The target is the bacterial YHS domain protein.

Target sequence: MLTKRQFLIGTATALATAPLAAPALAAEPPVFSDRGAAIRGYDPVAYFTLGEPTEGSDAFTHDWNGVTWRFASDAHRAAFAADPVAYAPQFGGYCAWAVAEGYTASTIPEAWRIVDGKLYMNFSRRVQRRWERDIPGNIARGNANWPQVLA

Starting minibinder sequence: QLSPEEERRLYAELDREKNRQFFRQISRPKREREGVPNADSPALDAITDAELEADAAANPNAEEEDAEDAKIYFVPD

Structure prediction before any mutation:
């Protein structure tokens, strides 16, 4: 499940008009999405305000960075719309451990941590605990690999 | 036909296997950068497996968490 959407060739038509097709097949979207919503439709603001994973709804949405974000309230939607960078997860909501290792992977809502005012998400709670063994080192490596890891 | 306990155990095992596969995939780029032979090395797989077992031992609720988390992956469209 994790890999097939990543190899979609929706850009193949555009690449067919350019010189030789590049490995654009491997290019990842800048934000992790599932079924049309960023970070599985969970509210990124709620992690900061409520301290827990909170599902958003279709009643409160904002389009940003190429995807639809969902929120649990209009107040959360408005806060995100005013400053998306303040609430959006680092690394586009892809697994922070994977990005530190030079890889992209999905995340789950339960595997999250806020460090120095920034939201990080991981593939699983097991991977989250692995990532937490060296938070500064993994953040530094992730920053060095982002956004080039998307290519 | 699975009982609730059997279903919970199935989901926990599926999640554990996805984590195993994840760690194996992540290991490959690092070994290539360091010049270590092919990703099929049993020693590297053993390290990954040992990490998963150590996590399970240190976190007594891990099986229940795995089952809950797996519901996110295996929800039908």
């Amino acid at each position: 499940m994790l890999t097939k959407r990543q190899f979609l060739i929706g850009t193949a038509t555009a690449l067919a008009t350019a010189p030789l097709a590049a490995p654009a097949l491997a290019a990842e979207p800048p934000v992790f999405s599932d079924r049309g919503a960023a970070i599985r439709g969970y509210d990124p603001v709620a992690y900061f305000t409520l301290g827990e994973p909170t599902e958003g709804s279709d009643a409160f949405t904002h389009d940003w960075n190429g995807v639809t974000w969902r929120f649990a309230s209009d107040a959360h939607r408005a806060a995100f719309a005013a400053d998306p960078v303040a609430y959006a997860p680092q690394f586009g909501g892809y697994c922070a451990w994977a990005v530190a290792e030079g890889y992209t992977a999905s995340t789950i809502p339960e595997a999250w941590r806020i460090v120095d005012g920034k939201l990080y998400m991981n593939f699983s709670r097991r991977v989250q605990r692995r990532w937490e063994r060296d938070i500064p080192g993994n953040i530094a490596r992730g920053n060095a690999n982002w956004p080039q890891v998307l290519a | 036909q699975l009982s609730p306990e059997e279903e919970r155990r199935l989901y926990a095992e599926l999640d554990r296997e996805k984590n195993r596969q994840f760690f194996r995939q992540i290991s490959r780029p690092k070994r290539e950068r360091e010049g270590v032979p092919n990703a099929d090395s049993p020693a590297l797989d053993a390290i990954t497996d040992a990490e998963l077992e150590a996590d399970a031992a240190a976190n007594p609720n891990a099986e229940e968490e795995d089952a809950e988390d797996a519901k996110i992956y295996f929800v039908p469209d």

All structures and binding effects described here are computed predictions, with no experimental measurements behind them.

## Candidate 1: P29R

P29R, in the binder's first helix, is predicted to strengthen binding greatly. Pro29 rests against target Tyr103, and arginine keeps that contact while adding a backbone hydrogen bond. Nearby, binder Arg33 now engages target Tyr103 and the backbone of Glu101, and binder Tyr73 gains a hydrogen bond to target Ser106. Removing a proline probably lets the helix sit more regularly against the target. This candidate becomes the parent, the design on which further replacements are made.

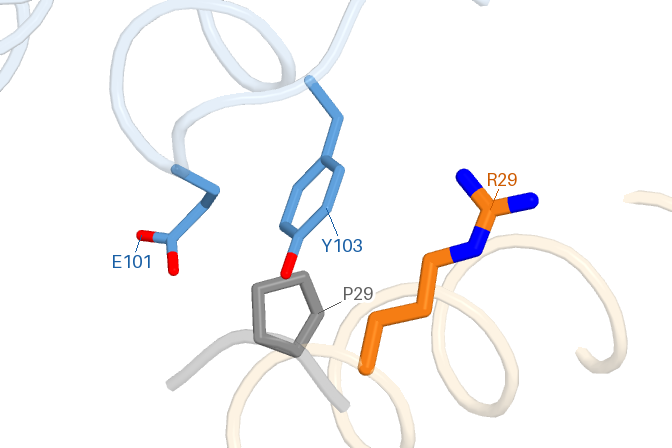
P29R beside target Glu101 and Tyr103, with the old side chain in gray, the new one in orange and target residues in blue. The close-ups each come from a single predicted structure, whose polar contacts are dashed; the description keeps to bonds found in a majority of the models.

## Candidate 2: N19Y

The calculation strongly disfavors N19Y in helix 1. Binder Asn19 hydrogen-bonds to target Ser124 and lies against Arg126. Tyrosine touches target Arg126 and Val127 but gives up the hydrogen bond, suggesting that a small polar group fits here better than a bulky ring. The parent keeps Asn19.

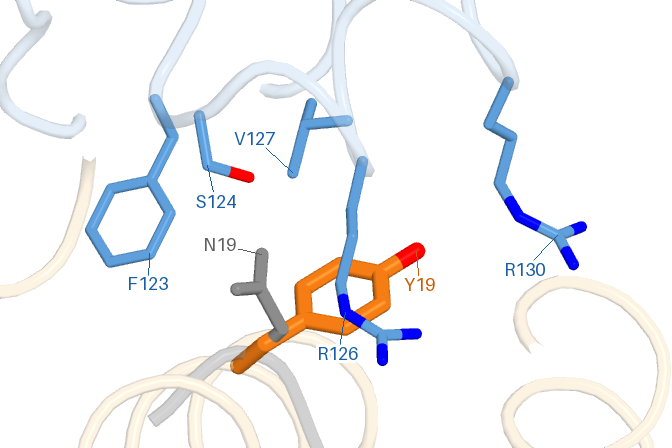
N19Y with target Ser124, Arg126, Val127 and their neighbors.

## Candidate 3: I26L

I26L, also in helix 1, is predicted to impair binding severely. Binder Ile26 fits among target Trp97, Ala98, Glu101 and Tyr103. Leucine misses Ala98, and binder Arg33 loses its contacts with target Glu101 and Tyr103. The two side chains are equal in size, so the position of the branch seems to matter. Ile26 stays.

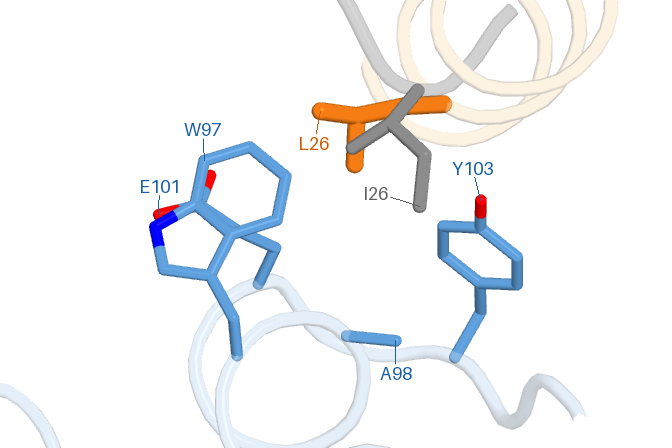
I26L among target Trp97, Ala98, Glu101 and Tyr103.

## Candidate 4: Y73L

With Y73L in helix 3, the design is less likely to bind, by the model. Binder Tyr73 lies against target Ile108 and Phe123 and hydrogen-bonds to Ser106 and the Phe123 backbone. Leucine retains only the Ile108 contact, presumably because it lacks both the ring's reach and the hydroxyl. The replacement is dropped.

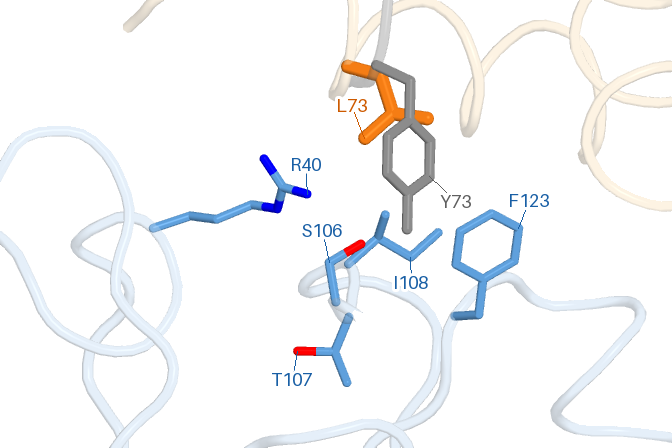
Y73L near target Arg40, Ser106, Ile108 and Phe123.

## Candidate 5: E65Y

The helix 3 replacement E65Y is predicted to weaken binding. Binder Glu65 touches target Arg125 and forms a salt bridge with Arg129. Tyrosine preserves only the first contact, and binder Asp55 also loses its salt bridge to target Arg126. Removing a negative charge beside so many arginines is the likely cost. The parent is unchanged.

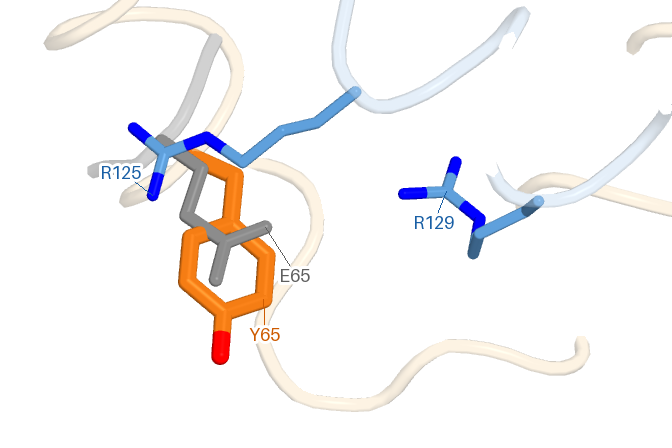
E65Y beside target Arg125 and Arg129.

## Candidate 6: F23A and E65N

Together, F23A in helix 1 and E65N in helix 3 are heavily disfavored by the calculation. In the parent, Phe23 contacts target Trp97, Val127 and Arg130, while binder Glu65 pairs with target Arg129. The model cannot place this candidate reliably, so its contacts are unknown. Lost nonpolar surface, lost charge or both could be responsible, and neither replacement is kept.

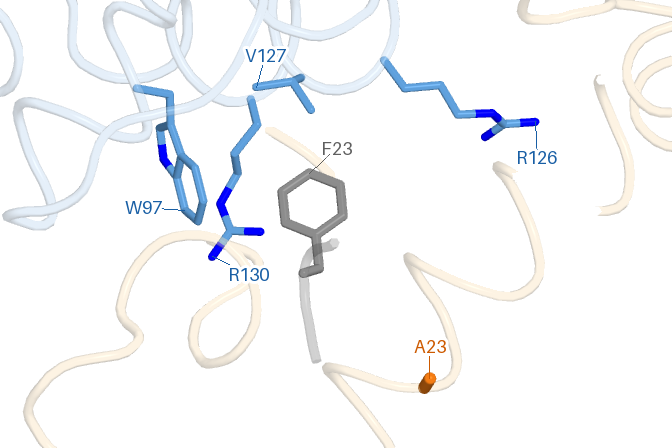
F23A, with the candidate laid onto the parent's pose, near target Trp97, Arg126, Val127 and Arg130.

## Candidate 7: F22R

F22R in helix 1 makes binding far less likely, by the model. Binder Phe22 nestles among target Trp97, Ala105, Phe123 and Val127. Arginine finds no lasting partner, and the binder adopts a different pose. A charged group appears poorly suited to this nonpolar patch, and the parent keeps Phe22.

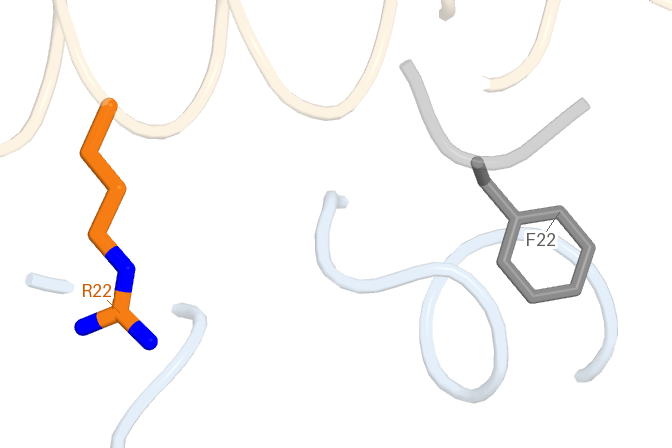
F22R, with the parent laid onto the new pose and no target residue close enough to draw.

## Candidate 8: F22M

At the same position, F22M is predicted to weaken binding sharply. Methionine still reaches target Trp97 and Phe123 but not Ala105 or Val127, and binder Phe23 also loses touch with target Val127. Hydrophobicity alone seems insufficient: a flexible chain may fill this space less well than a broad, rigid ring. Phe22 stays.

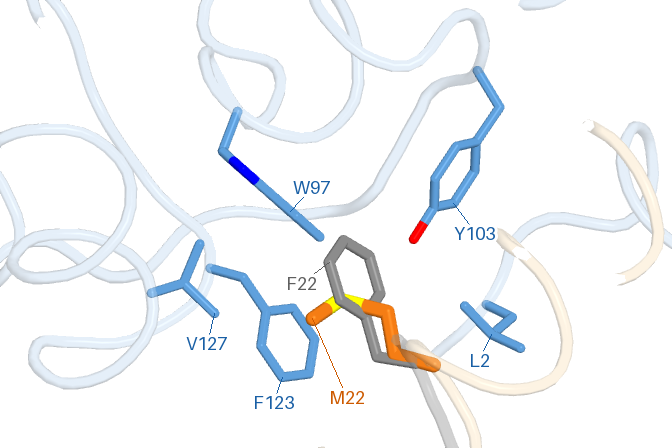
F22M, with the parent laid onto the new pose, near target Trp97, Phe123 and Val127.

## Candidate 9: I72Y

I72Y in helix 3 is predicted to improve binding. Binder Ile72 contacts target Arg40, Ile108 and Pro109. Tyrosine keeps all three, extends to target Tyr42 and Glu110, and adds a hydrogen bond to Tyr42 and a backbone hydrogen bond with Arg40. Its length and polar tip plausibly suit these loops, although the pose also shifts and binder Asp55 gains salt bridges to target Arg130 and Arg133. This candidate becomes the parent.

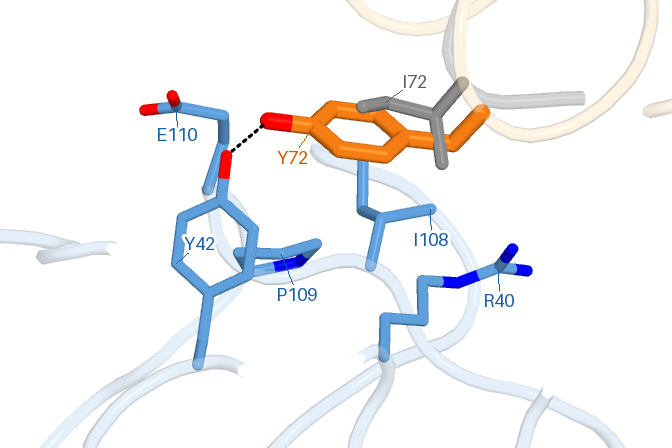
I72Y among target Arg40, Tyr42, Ile108, Pro109 and Glu110.

## Candidate 10: D55E

D55E in helix 2 leaves predicted binding about the same. Either acid forms salt bridges with target Arg130 and Arg133, and the longer glutamate also leans against Arg130. With the charge preserved, the extra length seems to matter little. The parent retains Asp55.

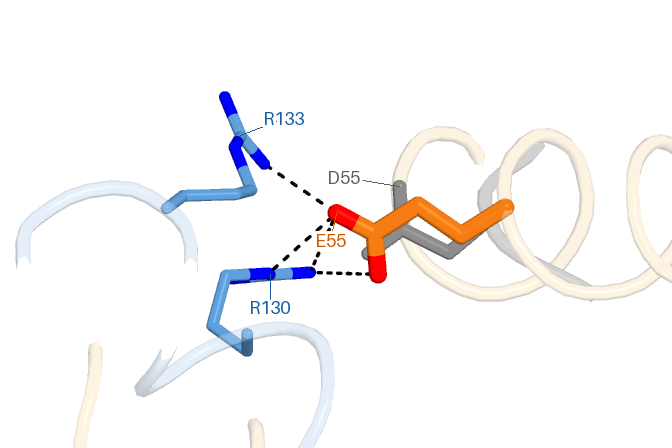
D55E beside target Arg130 and Arg133.

## Candidate 11: K18A and Q25N

The helix 1 pair K18A and Q25N is disfavored by the calculation. In the parent, Lys18 lies against target Phe123, and Gln25 against target Tyr103. The pose shifts, leaving binder Ala18 against target Phe7 and binder Asn25 without a consistent contact. Both side chains may be too short for their former partners, but their effects cannot be separated. Neither is carried forward.

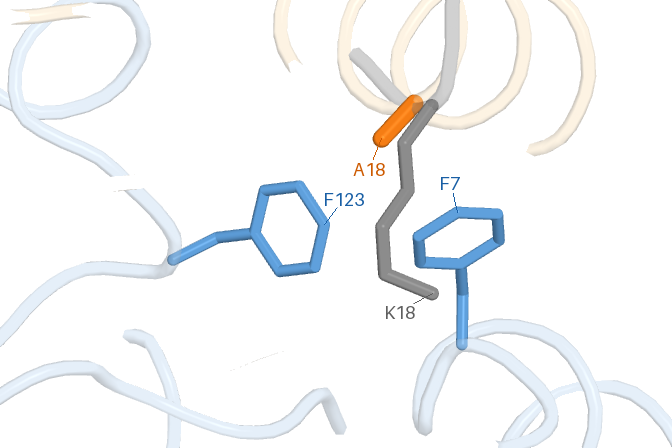
K18A, with the parent laid onto the new pose, near target Phe7 and Phe123.

## Candidate 12: D77R

The calculation neither favors nor disfavors D77R, at the binder's C-terminal end. Binder Asp77 only grazes target Arg35, whereas arginine lies against it and makes a backbone hydrogen bond. This also brings two positive charges together, which may cancel the benefit. Asp77 stays in the parent.

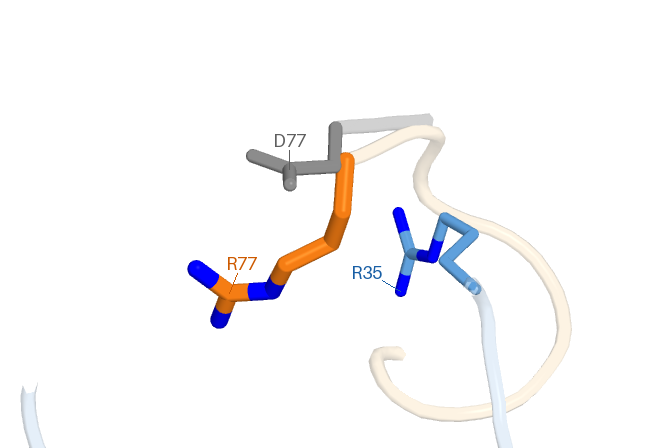
D77R beside target Arg35.

## Candidate 13: E65D and D77R

Combining E65D in helix 3 with the terminal D77R has little predicted effect on binding. Binder Asp65 forms a salt bridge with target Arg125, where glutamate paired with Arg129, and binder Arg77 again contacts target Arg35. Since D77R alone changes little, the shorter acid appears tolerated, perhaps because it still finds an arginine. The parent remains as it is.

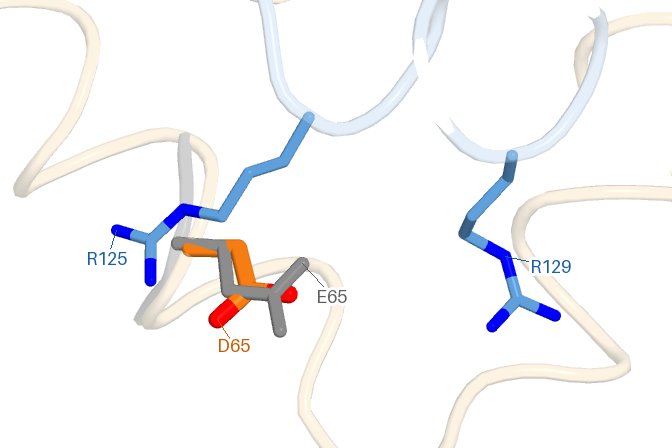
E65D beside target Arg125 and Arg129.

## Candidate 14: D15M and F23V

D15M and F23V, both in helix 1, are together favored by the calculation. Binder Asp15 has no stable contact, and methionine only brushes target Phe123 and Ser124. Binder Val23 holds on to target Trp97 and Arg130 but loses the phenylalanine's contacts with Arg126 and Val127. Elsewhere, binder Arg16 settles against target Arg126, and binder Arg29 and Arg33 gain contacts with target Tyr103, while a few other contacts disappear. These mixed changes do not clearly explain the gain, and neither replacement can take the credit alone. Both enter the parent.

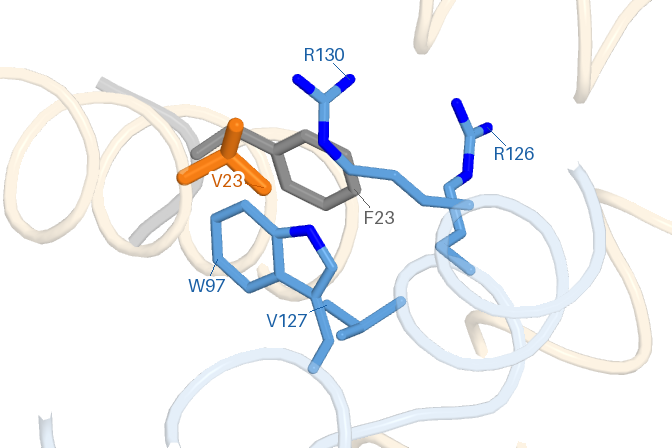
F23V near target Trp97, Arg126, Val127 and Arg130.

## Candidate 15: F22D

F22D in helix 1 is predicted to impair binding greatly. In this parent, Phe22 contacts target Cys95, Trp97, Ala105, Phe123 and Val127. Aspartate scarcely reaches Phe123, and binder Asn19 loses its hold on target Ser124 and Arg126. A short, charged side chain probably leaves the nonpolar patch uncovered and is costly to remove from water. The replacement is dropped.

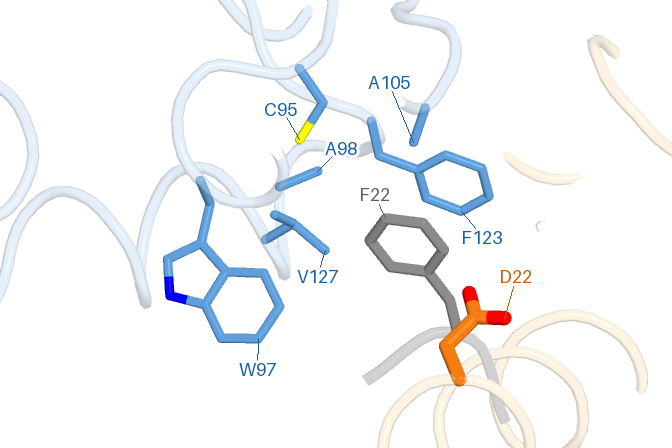
F22D with target Cys95, Trp97, Ala98, Ala105, Phe123 and Val127.

## Candidate 16: D69K

By the model, D69K in helix 3 makes the design less likely to bind. Binder Asp69 touches target Ile108 and holds Arg125 through both a salt bridge and a hydrogen bond to its backbone. In a shifted pose, lysine contacts target Ile108, Phe123 and Ser124 and hydrogen-bonds to the Phe123 backbone, but leaves Arg125. The new contacts apparently do not make up for reversing the charge beside an arginine. The parent keeps Asp69.

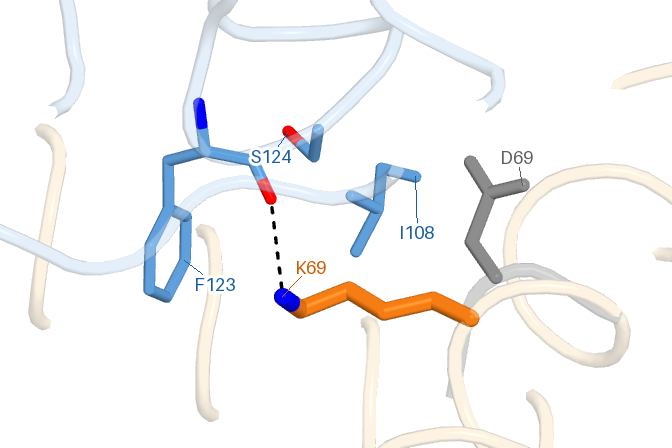
D69K, with the parent laid onto the new pose, near target Ile108, Phe123 and Ser124.

## The resulting design

Candidate 14 is the best overall. It carries D15M, F23V, P29R and I72Y and is predicted to bind far better than the starting design.

Final sequence: QLSPEEERRLYAELMREKNRQFVRQISRRKREREGVPNADSPALDAITDAELEADAAANPNAEEEDAEDAKYYFVPD

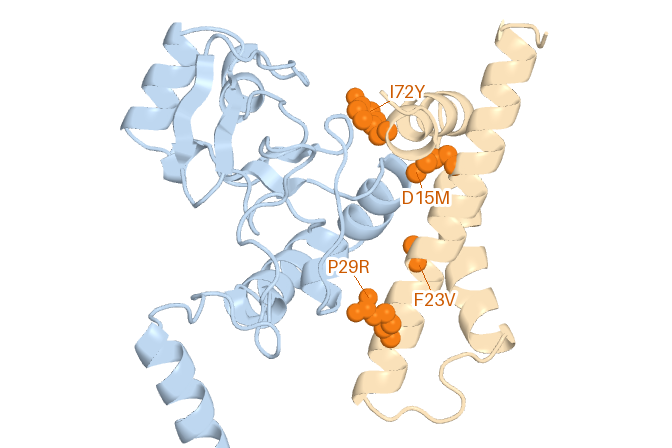
The final complex, with the target in pale blue, the binder in pale orange and the side chains that differ from the start as orange spheres.

## What the predictions favor

On binder helix 1, the predictions favor Phe22 in the nonpolar patch around target Trp97, Phe123 and Val127. It is flanked by a small polar Asn19 for target Ser124 and a beta-branched Ile26 for target Trp97 and Tyr103. Arginine is strongly preferred to proline at binder position 29, and position 23 accepts valine, at least alongside Met15.

On helix 3, the model prefers tyrosines at positions 72 and 73, which combine packing around target Ile108 with hydrogen bonds to target Tyr42 and Ser106. Acidic side chains on helices 2 and 3 complement target Arg125, Arg126, Arg129, Arg130 and Arg133. Aspartate is favored over lysine at binder position 69, while either acid appears acceptable at 55 and 65.

The calculations argue against a charged or flexible side chain at binder position 22, tyrosine at 19 or 65, leucine at 26 or 73, shortening 18 and 25 together, and pairing Ala23 with Asn65.